Student: The target is a YheU family protein from Oceanospirillaceae: MVIPYQQLSAEALDGILEDFVCREGTDYGDYDVSLEDKKAQVKAQLADGSAMLLFDPVQQTCHIEMTRVLRSHGWSGGDYG

The starting antibody Fv, numbered sequentially along each chain, is: VH: QVQLQESGPGLVKPSETLSLTCTVSGFSLDDYGLHWVRQAPGKGLEWLGVIHGDGSTYYNTPFTSRLTISVDTSKNQFSLKLSSVTAADTAVYYCARGEGGYFDHWGQGTLVTVSS VL: EIVLTQSPDFQSVTPKEKVTITCRASQSVSRALHWYQQKPDQSPKLLIKHASTLESGIPSRFSGSGSGTDFTLTINSLEAEDAATYYCQQTLDLPFTFGQGTKLEIK

Modelled complex:
Amino acid sequence: MVIPYQQLSAEALDGILEDFVCREGTDYGDYDVSLEDKKAQVKAQLADGSAMLLFDPVQQTCHIEMTRVLRSHGWSGGDYG
Amino acid sequence: QVQLQESGPGLVKPSETLSLTCTVSGFSLDDYGLHWVRQAPGKGLEWLGVIHGDGSTYYNTPFTSRLTISVDTSKNQFSLKLSSVTAADTAVYYCARGEGGYFDHWGQGTLVTVSS
Amino acid sequence: EIVLTQSPDFQSVTPKEKVTITCRASQSVSRALHWYQQKPDQSPKLLIKHASTLESGIPSRFSGSGSGTDFTLTINSLEAEDAATYYCQQTLDLPFTFGQGTKLEIK
Repeated sequence: MVIPYQQLSAEALDGILEDFVCREGTDYGDYDVSLEDKKAQVKAQLADGSAMLLFDPVQQTCHIEMTRVLRSHGWSGGDYG
Repeated sequence: QVQLQESGPGLVKPSETLSLTCTVSGFSLDDYGLHWVRQAPGKGLEWLGVIHGDGSTYYNTPFTSRLTISVDTSKNQFSLKLSSVTAADTAVYYCARGEGGYFDHWGQGTLVTVSS
Repeated sequence: EIVLTQSPDFQSVTPKEKVTITCRASQSVSRALHWYQQKPDQSPKLLIKHASTLESGIPSRFSGSGSGTDFTLTINSLEAEDAATYYCQQTLDLPFTFGQGTKLEIK
């Protein structure tokens, strides 16, 4: 279930961003990019809709996913329009 | 090749609705943030708002009561409507593609003049 | 709302010289700061993203630096084609905002 990230408290959003960034692991160039810079990038993706915040009601958890990945898995919530 | 192009009437009367369309090619509309930015003659850039892949929108504060952004994926288009226009809304209007908030591709811009 | 203030508003410069343009944010934007070039009667063009990352196809004489509140765009050896207006943009918080612009002219 997609939820507007703006409805979260700043503290809750920060925790979700941190969990997402930490789960990514090491990638090319991450020695030069701080945790805060990675979080800021993901926040900007949420802000412009290239990433989405999802709530899993079974796990009672929030997840972040790139919009194009959701669409490639047949995401019906992106029935576009 | 990614392209965006604005279209619509260049002249709008005061109190009427400004209506513009951005036609895109080379990418899927629902994968990116779709933004509108304007520039009054001789002035700087002003961000108007964004529509997301799920259809949700965010509008800059001064425009929340007058601005509507919408998308028609079947036509590869997204649109802007700005109601109750005045001379202060005279500007070049740009559509732009965002991935993470910065705009890597812009349309050519279209001048809209609000005049009696 | 995060206000971006550029300096200078206008600068007339000699070709081949180094040019520095600054952007100051009213609160920290981390590295969520981007630079655009706009030539007369053209749409803006992305130069630098995330404070210091050069966009593909942009000449290496352009560089960016800074984090937090103070950012700099540098043109190391100015070319005649660099006459344009330059804008910074922040994307840390909505609404996204631009600086007021810096116009460069060639002497």

Tutor: Every structure and binding verdict here comes from prediction, not measurement.

Student: The first step swaps light threonine 91 to arginine, leucine 92 to phenylalanine and aspartate 93 to glutamate. Is it worth synthesizing for tighter binding?

Tutor: No, predicted binding is far worse. In the starting design, our incumbent, these residues respectively graze target Ala44, rest against Ala40 and form a salt bridge with Lys43. The variant has no reliable pose, so the cause is unclear.

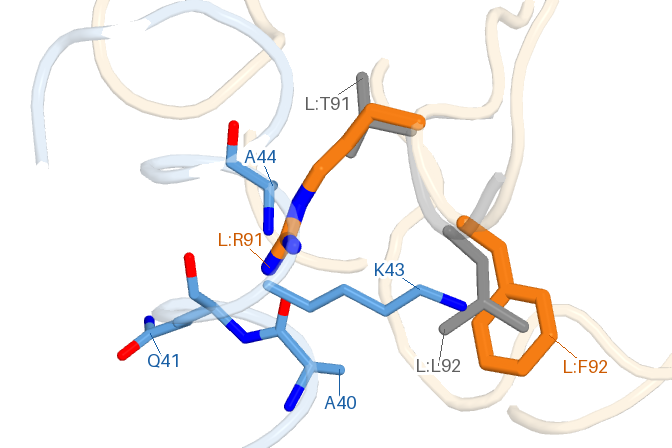
Light threonine 91 to arginine and leucine 92 to phenylalanine are overlaid on the earlier pose near target Ala40 and Ala44, with old side chains gray, new ones orange and target residues blue. Dashes in these pictures mark polar contacts in a single prediction; the text goes by what most predictions agree on, which may be fewer bonds.

Student: Is heavy glutamate 99 to histidine with light arginine 31 to tyrosine worse than the incumbent?

Tutor: Yes, it is predicted to be far worse, with no trustworthy pose. Losing the salt bridges from heavy Glu99 to target Arg68 and light Arg31 to target Asp37 may contribute.

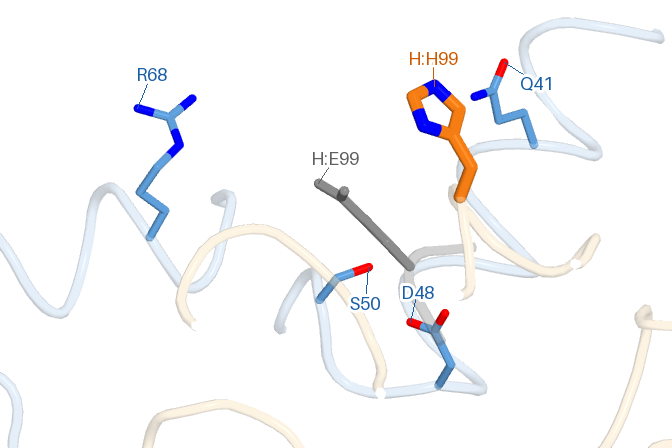
Heavy glutamate 99 to histidine appears with target Asp48 and Arg68.

Student: Are heavy histidine 52 to phenylalanine, aspartate 54 to asparagine and glycine 100 to aspartate, plus light arginine 31 to lysine, beneficial?

Tutor: No, they are predicted to be very detrimental. Heavy His52 hydrogen-bonds to the target's Ala47 backbone, which a phenylalanine ring cannot do. With four swaps and an uncertain pose, that is only a suspect.

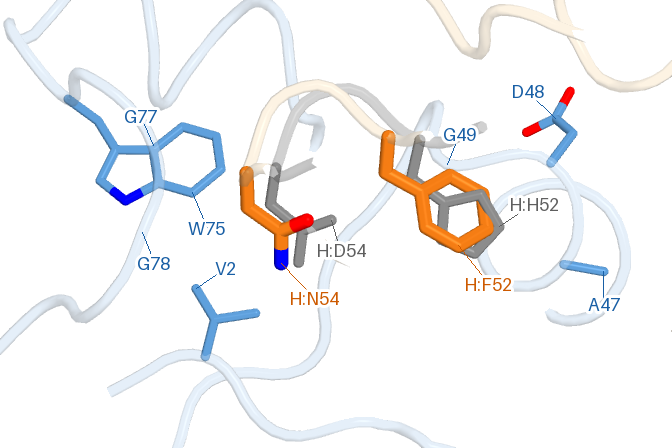
Heavy aspartate 54 to asparagine and histidine 52 to phenylalanine appear with target Ala47 and Trp75.

Student: Would ordering heavy tyrosine 32 to aspartate, glycine 33 to alanine and aspartate 54 to lysine, with light leucine 94 to glycine, give me a better binder?

Tutor: No, expect a far worse one. The incumbent's heavy Gly33 bonds backbone to backbone with target Asp48, and light Leu94 covers target Ala47. Both contacts might suffer, but the variant cannot be placed reliably.

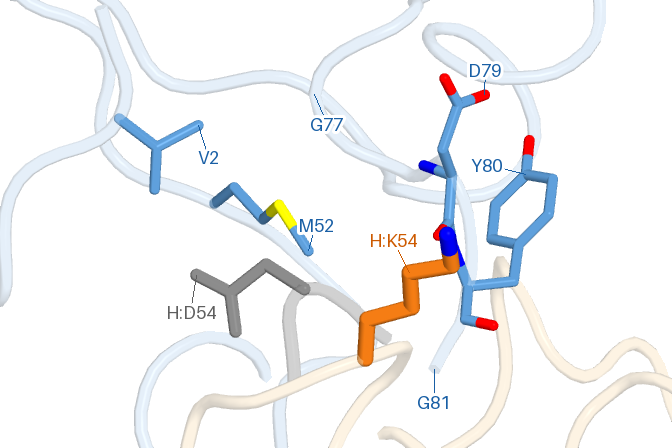
Heavy aspartate 54 to lysine is overlaid on the earlier pose near target Val2 and Met52.

Student: Is heavy glycine 53 to leucine with light leucine 94 to lysine worth making?

Tutor: No, modelled binding is far worse, without a dependable pose. Heavy Gly53 skims target Gly49 and Met52, where leucine may not fit, and lysine may suit the nonpolar target Ala47 poorly.

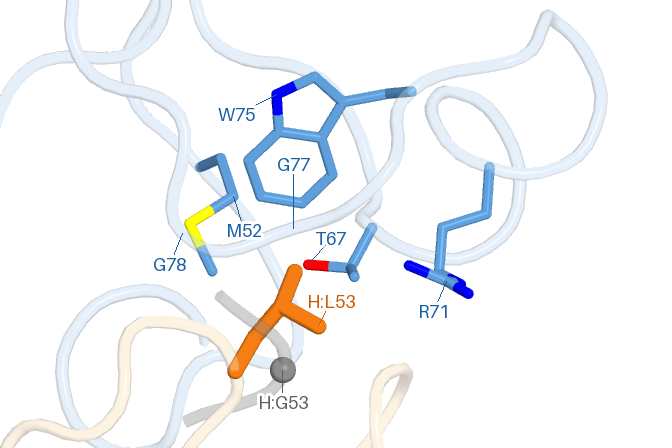
Heavy glycine 53 to leucine appears with target Met52 and Trp75.

Student: Do heavy aspartate 30 to serine, glutamate 99 to aspartate and glycine 100 to aspartate, with light arginine 31 to lysine, weaken binding?

Tutor: No, predicted binding is about equivalent, so the incumbent stays. Salt bridges to target Arg71 and Asp37 go, as do backbone bonds from heavy 99 through 101 to target Asp48. Perhaps in compensation, heavy Asp100 and His35 hydrogen-bond to target Gln45 and Asp48, respectively.

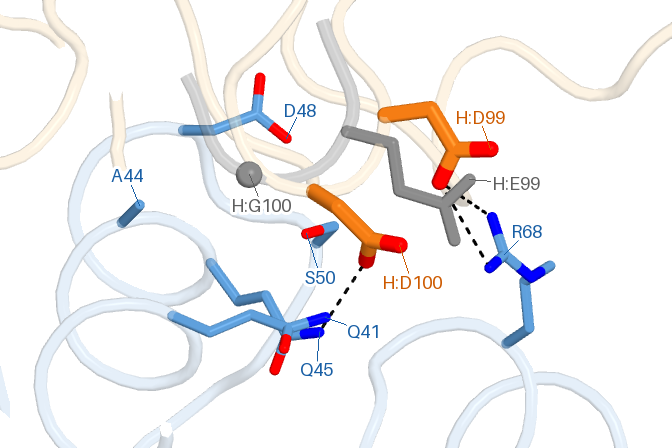
Heavy glycine 100 to aspartate and glutamate 99 to aspartate appear with target Gln45, Asp48 and Arg68.

Student: Can heavy aspartate 31 to phenylalanine and glycine 33 to arginine be regarded as beneficial?

Tutor: No, the prediction is much worse, with no credible pose. Phenylalanine cannot keep the salt bridge to target Arg71, and arginine may crowd the close backbone approach to target Asp48.

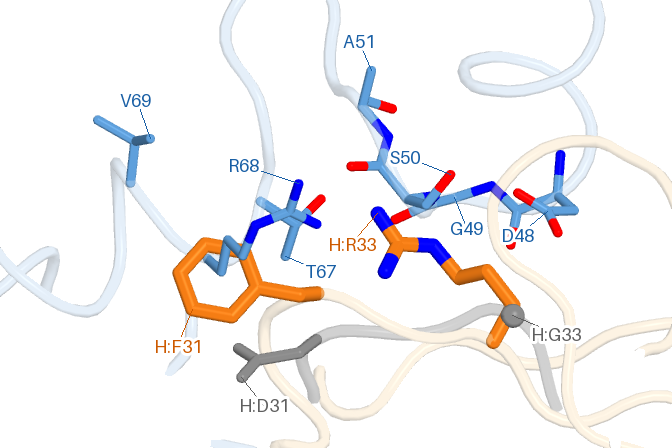
Heavy aspartate 31 to phenylalanine and glycine 33 to arginine are overlaid on the earlier pose near target Asp48 and Arg68.

Student: Would light leucine 92 to tyrosine and aspartate 93 to tryptophan give me a better binder?

Tutor: No, a far worse one is predicted. The pose is unresolved, but two large rings may fit badly by target Ala40 and Lys43, and the latter loses its acidic partner.

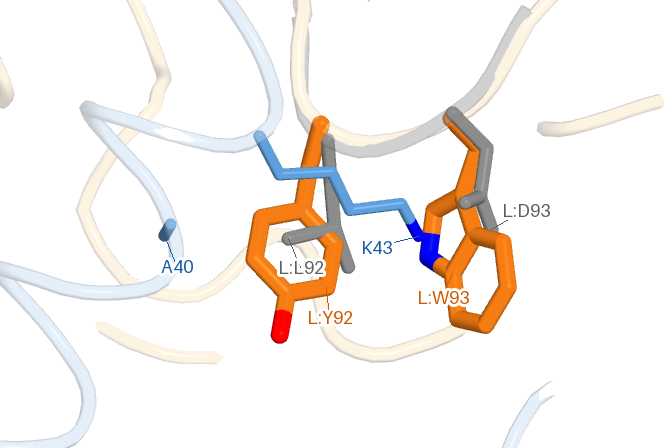
Light leucine 92 to tyrosine and aspartate 93 to tryptophan are overlaid on the earlier pose near target Ala40 and Lys43.

Student: Is heavy aspartate 54 to isoleucine, with light histidine 50 to serine and threonine 91 to phenylalanine, worth synthesizing?

Tutor: Probably not; computed binding looks unchanged, and the incumbent stays. Heavy Ile54 adds target Trp75, and light Phe91 lies against target Gln41 and Ala44. Losses may offset this: light Ser50 lacks histidine's contact with target Gln41, and light Leu92 leaves target Ala40.

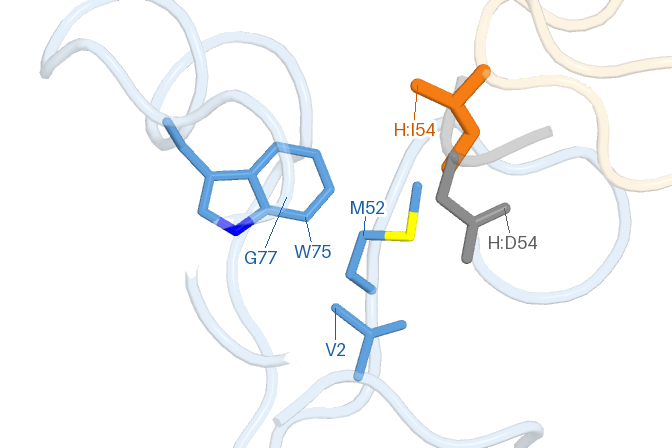
Heavy aspartate 54 to isoleucine appears with target Met52 and Trp75.

Student: Is heavy leucine 29 to valine with light arginine 31 to lysine worse than the incumbent?

Tutor: No, it is predicted to be better and becomes the incumbent. Heavy 29 has no steady target contact either way, and light Lys31 touches target Asp37 without the former salt bridge. Heavy Tyr32 replaces heavy Asp31 against target Arg68. These contacts do not readily explain the gain.

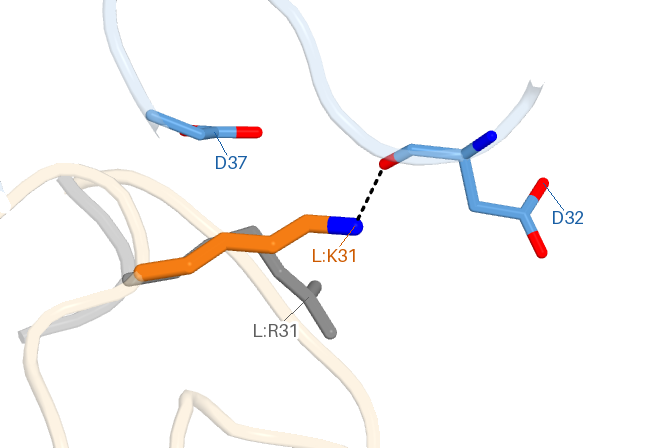
Light arginine 31 to lysine appears with target Asp32 and Asp37.

Student: Are heavy aspartate 30 to glycine and histidine 52 to glutamine beneficial?

Tutor: Yes, the pair is predicted to help and carries forward. Heavy Gln52 preserves the bond to the target's Ala47 backbone. Heavy Gly30 gives up the salt bridge to target Arg71, while heavy Asp31 regains target Arg68, possibly because glycine lets the loop adjust.

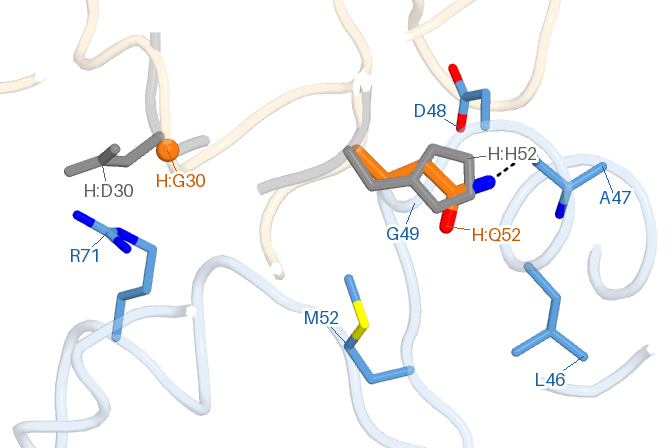
Heavy histidine 52 to glutamine and aspartate 30 to glycine appear with target Ala47 and Arg71.

Student: Would ordering heavy aspartate 31 to tryptophan, tyrosine 32 to alanine, aspartate 54 to valine and tyrosine 58 to threonine improve on that?

Tutor: No, expect a worse binder. Heavy Trp31 touches target Arg68 and Arg71 but loses the salt bridge, and heavy Ala32 no longer reaches target Arg68. That may outweigh heavy Val54's added contact with target Gly77.

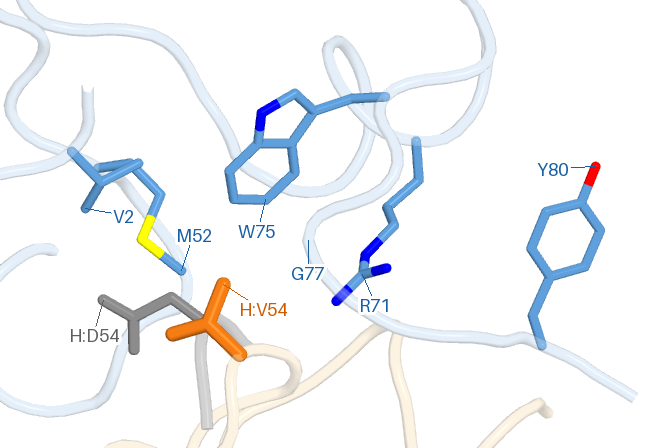
Heavy aspartate 54 to valine appears with target Met52, Trp75 and Gly77.

Student: Is heavy serine 28 to threonine with light serine 30 to aspartate worth making?

Tutor: No, it is predicted to bind worse, although light Lys31 gains a salt bridge to target Asp37. Heavy 28 stays out of steady contact. Light 30 borders target Glu36 and Asp37, so repulsion between acids is plausible.

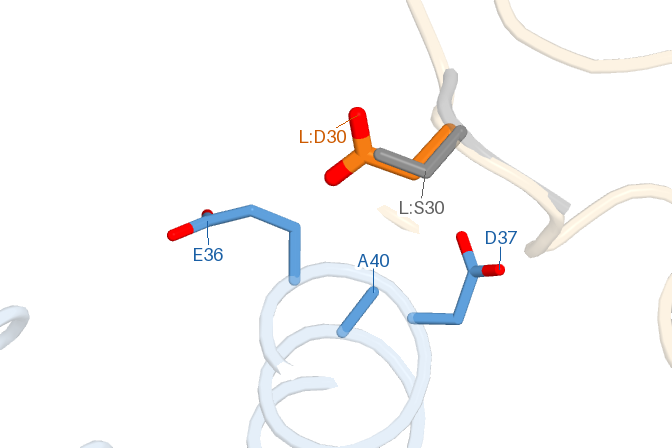
Light serine 30 to aspartate appears with target Glu36, Asp37 and Ala40.

Student: Is heavy glutamate 99 to aspartate, with light serine 30 to tyrosine, lysine 31 to arginine and alanine 32 to valine, worse?

Tutor: No, it is modelled as better and becomes the incumbent. Glancing contacts turn into packing: light Tyr30 against target Glu36 and Ala40, and light Val32 against that same alanine. The other two positions keep their partners, so fuller coverage of this helix may be the reason.

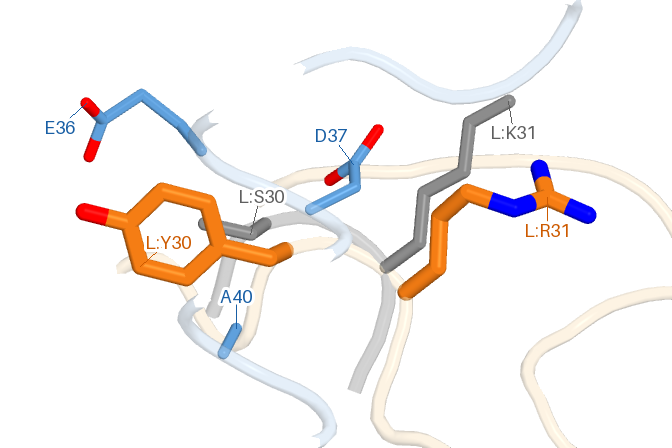
Light serine 30 to tyrosine and lysine 31 to arginine appear with target Glu36, Asp37 and Ala40.

Student: Do heavy glutamine 52 to tyrosine and aspartate 99 to glutamate, with light arginine 31 to lysine, benefit binding?

Tutor: Yes, a benefit is predicted, and all three carry forward. Heavy Tyr52 keeps the bond to target Ala47 and now packs against it too. Heavy Glu99 trades the salt bridge with target Arg68 for a backbone bond to target Asp48, which heavy His35 also engages. A closer fit there may explain the gain.

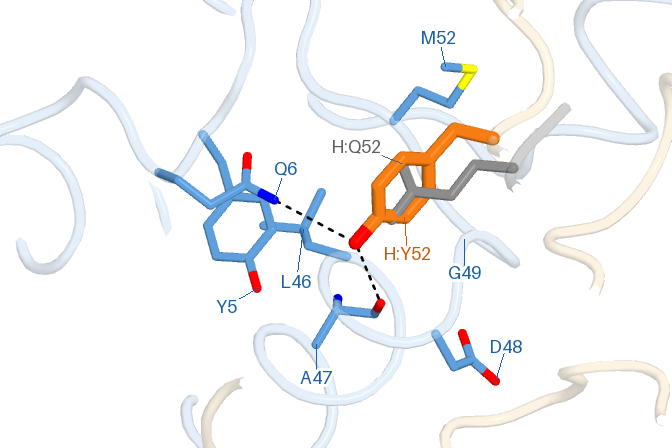
Heavy glutamine 52 to tyrosine appears with target Ala47, Asp48 and Gly49.

Student: Would ordering heavy glycine 100 to asparagine with light valine 32 to alanine give me a better binder?

Tutor: No, expect a far worse one. Heavy Asn100 loses the backbone bond to target Ser50, light Ala32 loses target Ala40 and Ala44, and heavy Tyr32 leaves target Arg68. Either swap, or both, could be responsible.

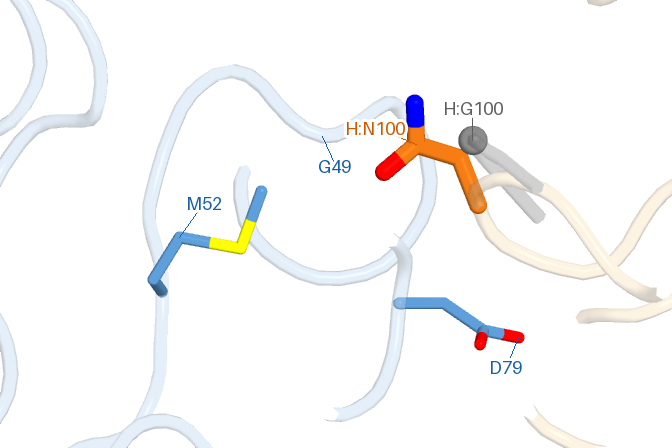
Heavy glycine 100 to asparagine appears near target Gly49, Met52 and Asp79, with the old binder overlaid on the new pose.

Student: Which design is best overall?

Tutor: The incumbent from step fifteen, predicted to bind far better than the start. It differs by heavy Val29, Gly30 and Tyr52 and light Tyr30, Lys31 and Val32: VH: QVQLQESGPGLVKPSETLSLTCTVSGFSVGDYGLHWVRQAPGKGLEWLGVIYGDGSTYYNTPFTSRLTISVDTSKNQFSLKLSSVTAADTAVYYCARGEGGYFDHWGQGTLVTVSS VL: EIVLTQSPDFQSVTPKEKVTITCRASQSVYKVLHWYQQKPDQSPKLLIKHASTLESGIPSRFSGSGSGTDFTLTINSLEAEDAATYYCQQTLDLPFTFGQGTKLEIK

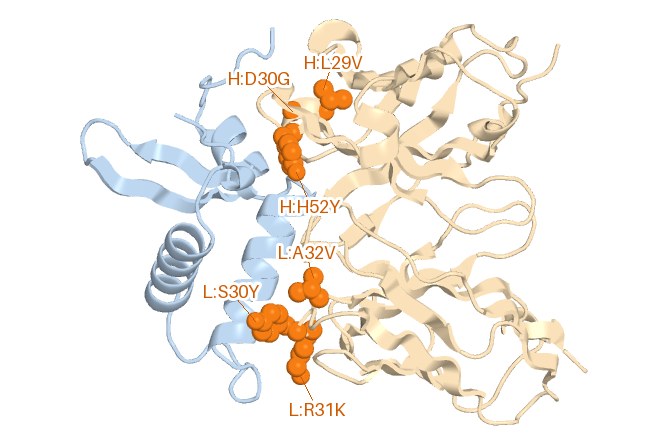
The final complex shows the target in pale blue, the binder in pale orange and side chains differing from the start as orange spheres.

Student: What does this target want from a binder?

Tutor: The predictions favor hydrogen bonds around target Ala47 through Ser50, from heavy His35, Tyr52 and the backbones of heavy 33 and 99 through 102. They favor glycine at heavy 33, 53 and 100, although aspartate at 100 is tolerated in one combination. Heavy Asp31 and Tyr32 cover target Arg68, and heavy 99 accepts either acid.

On the light chain, they favor an aromatic at 30 and nonpolar side chains at 32, 92, 94 and 96 along the target helix bearing Ala40, Ala44 and Ala47. Lysine or arginine at light 31 suits target Asp37, and light Asp93 pairs with target Lys43.

Because the swaps come in groups, the cautions are tentative: avoid an acid at light 30, paired aromatics at light 92 and 93, loss of light Leu94, and a heavy 52 side chain that cannot hydrogen-bond.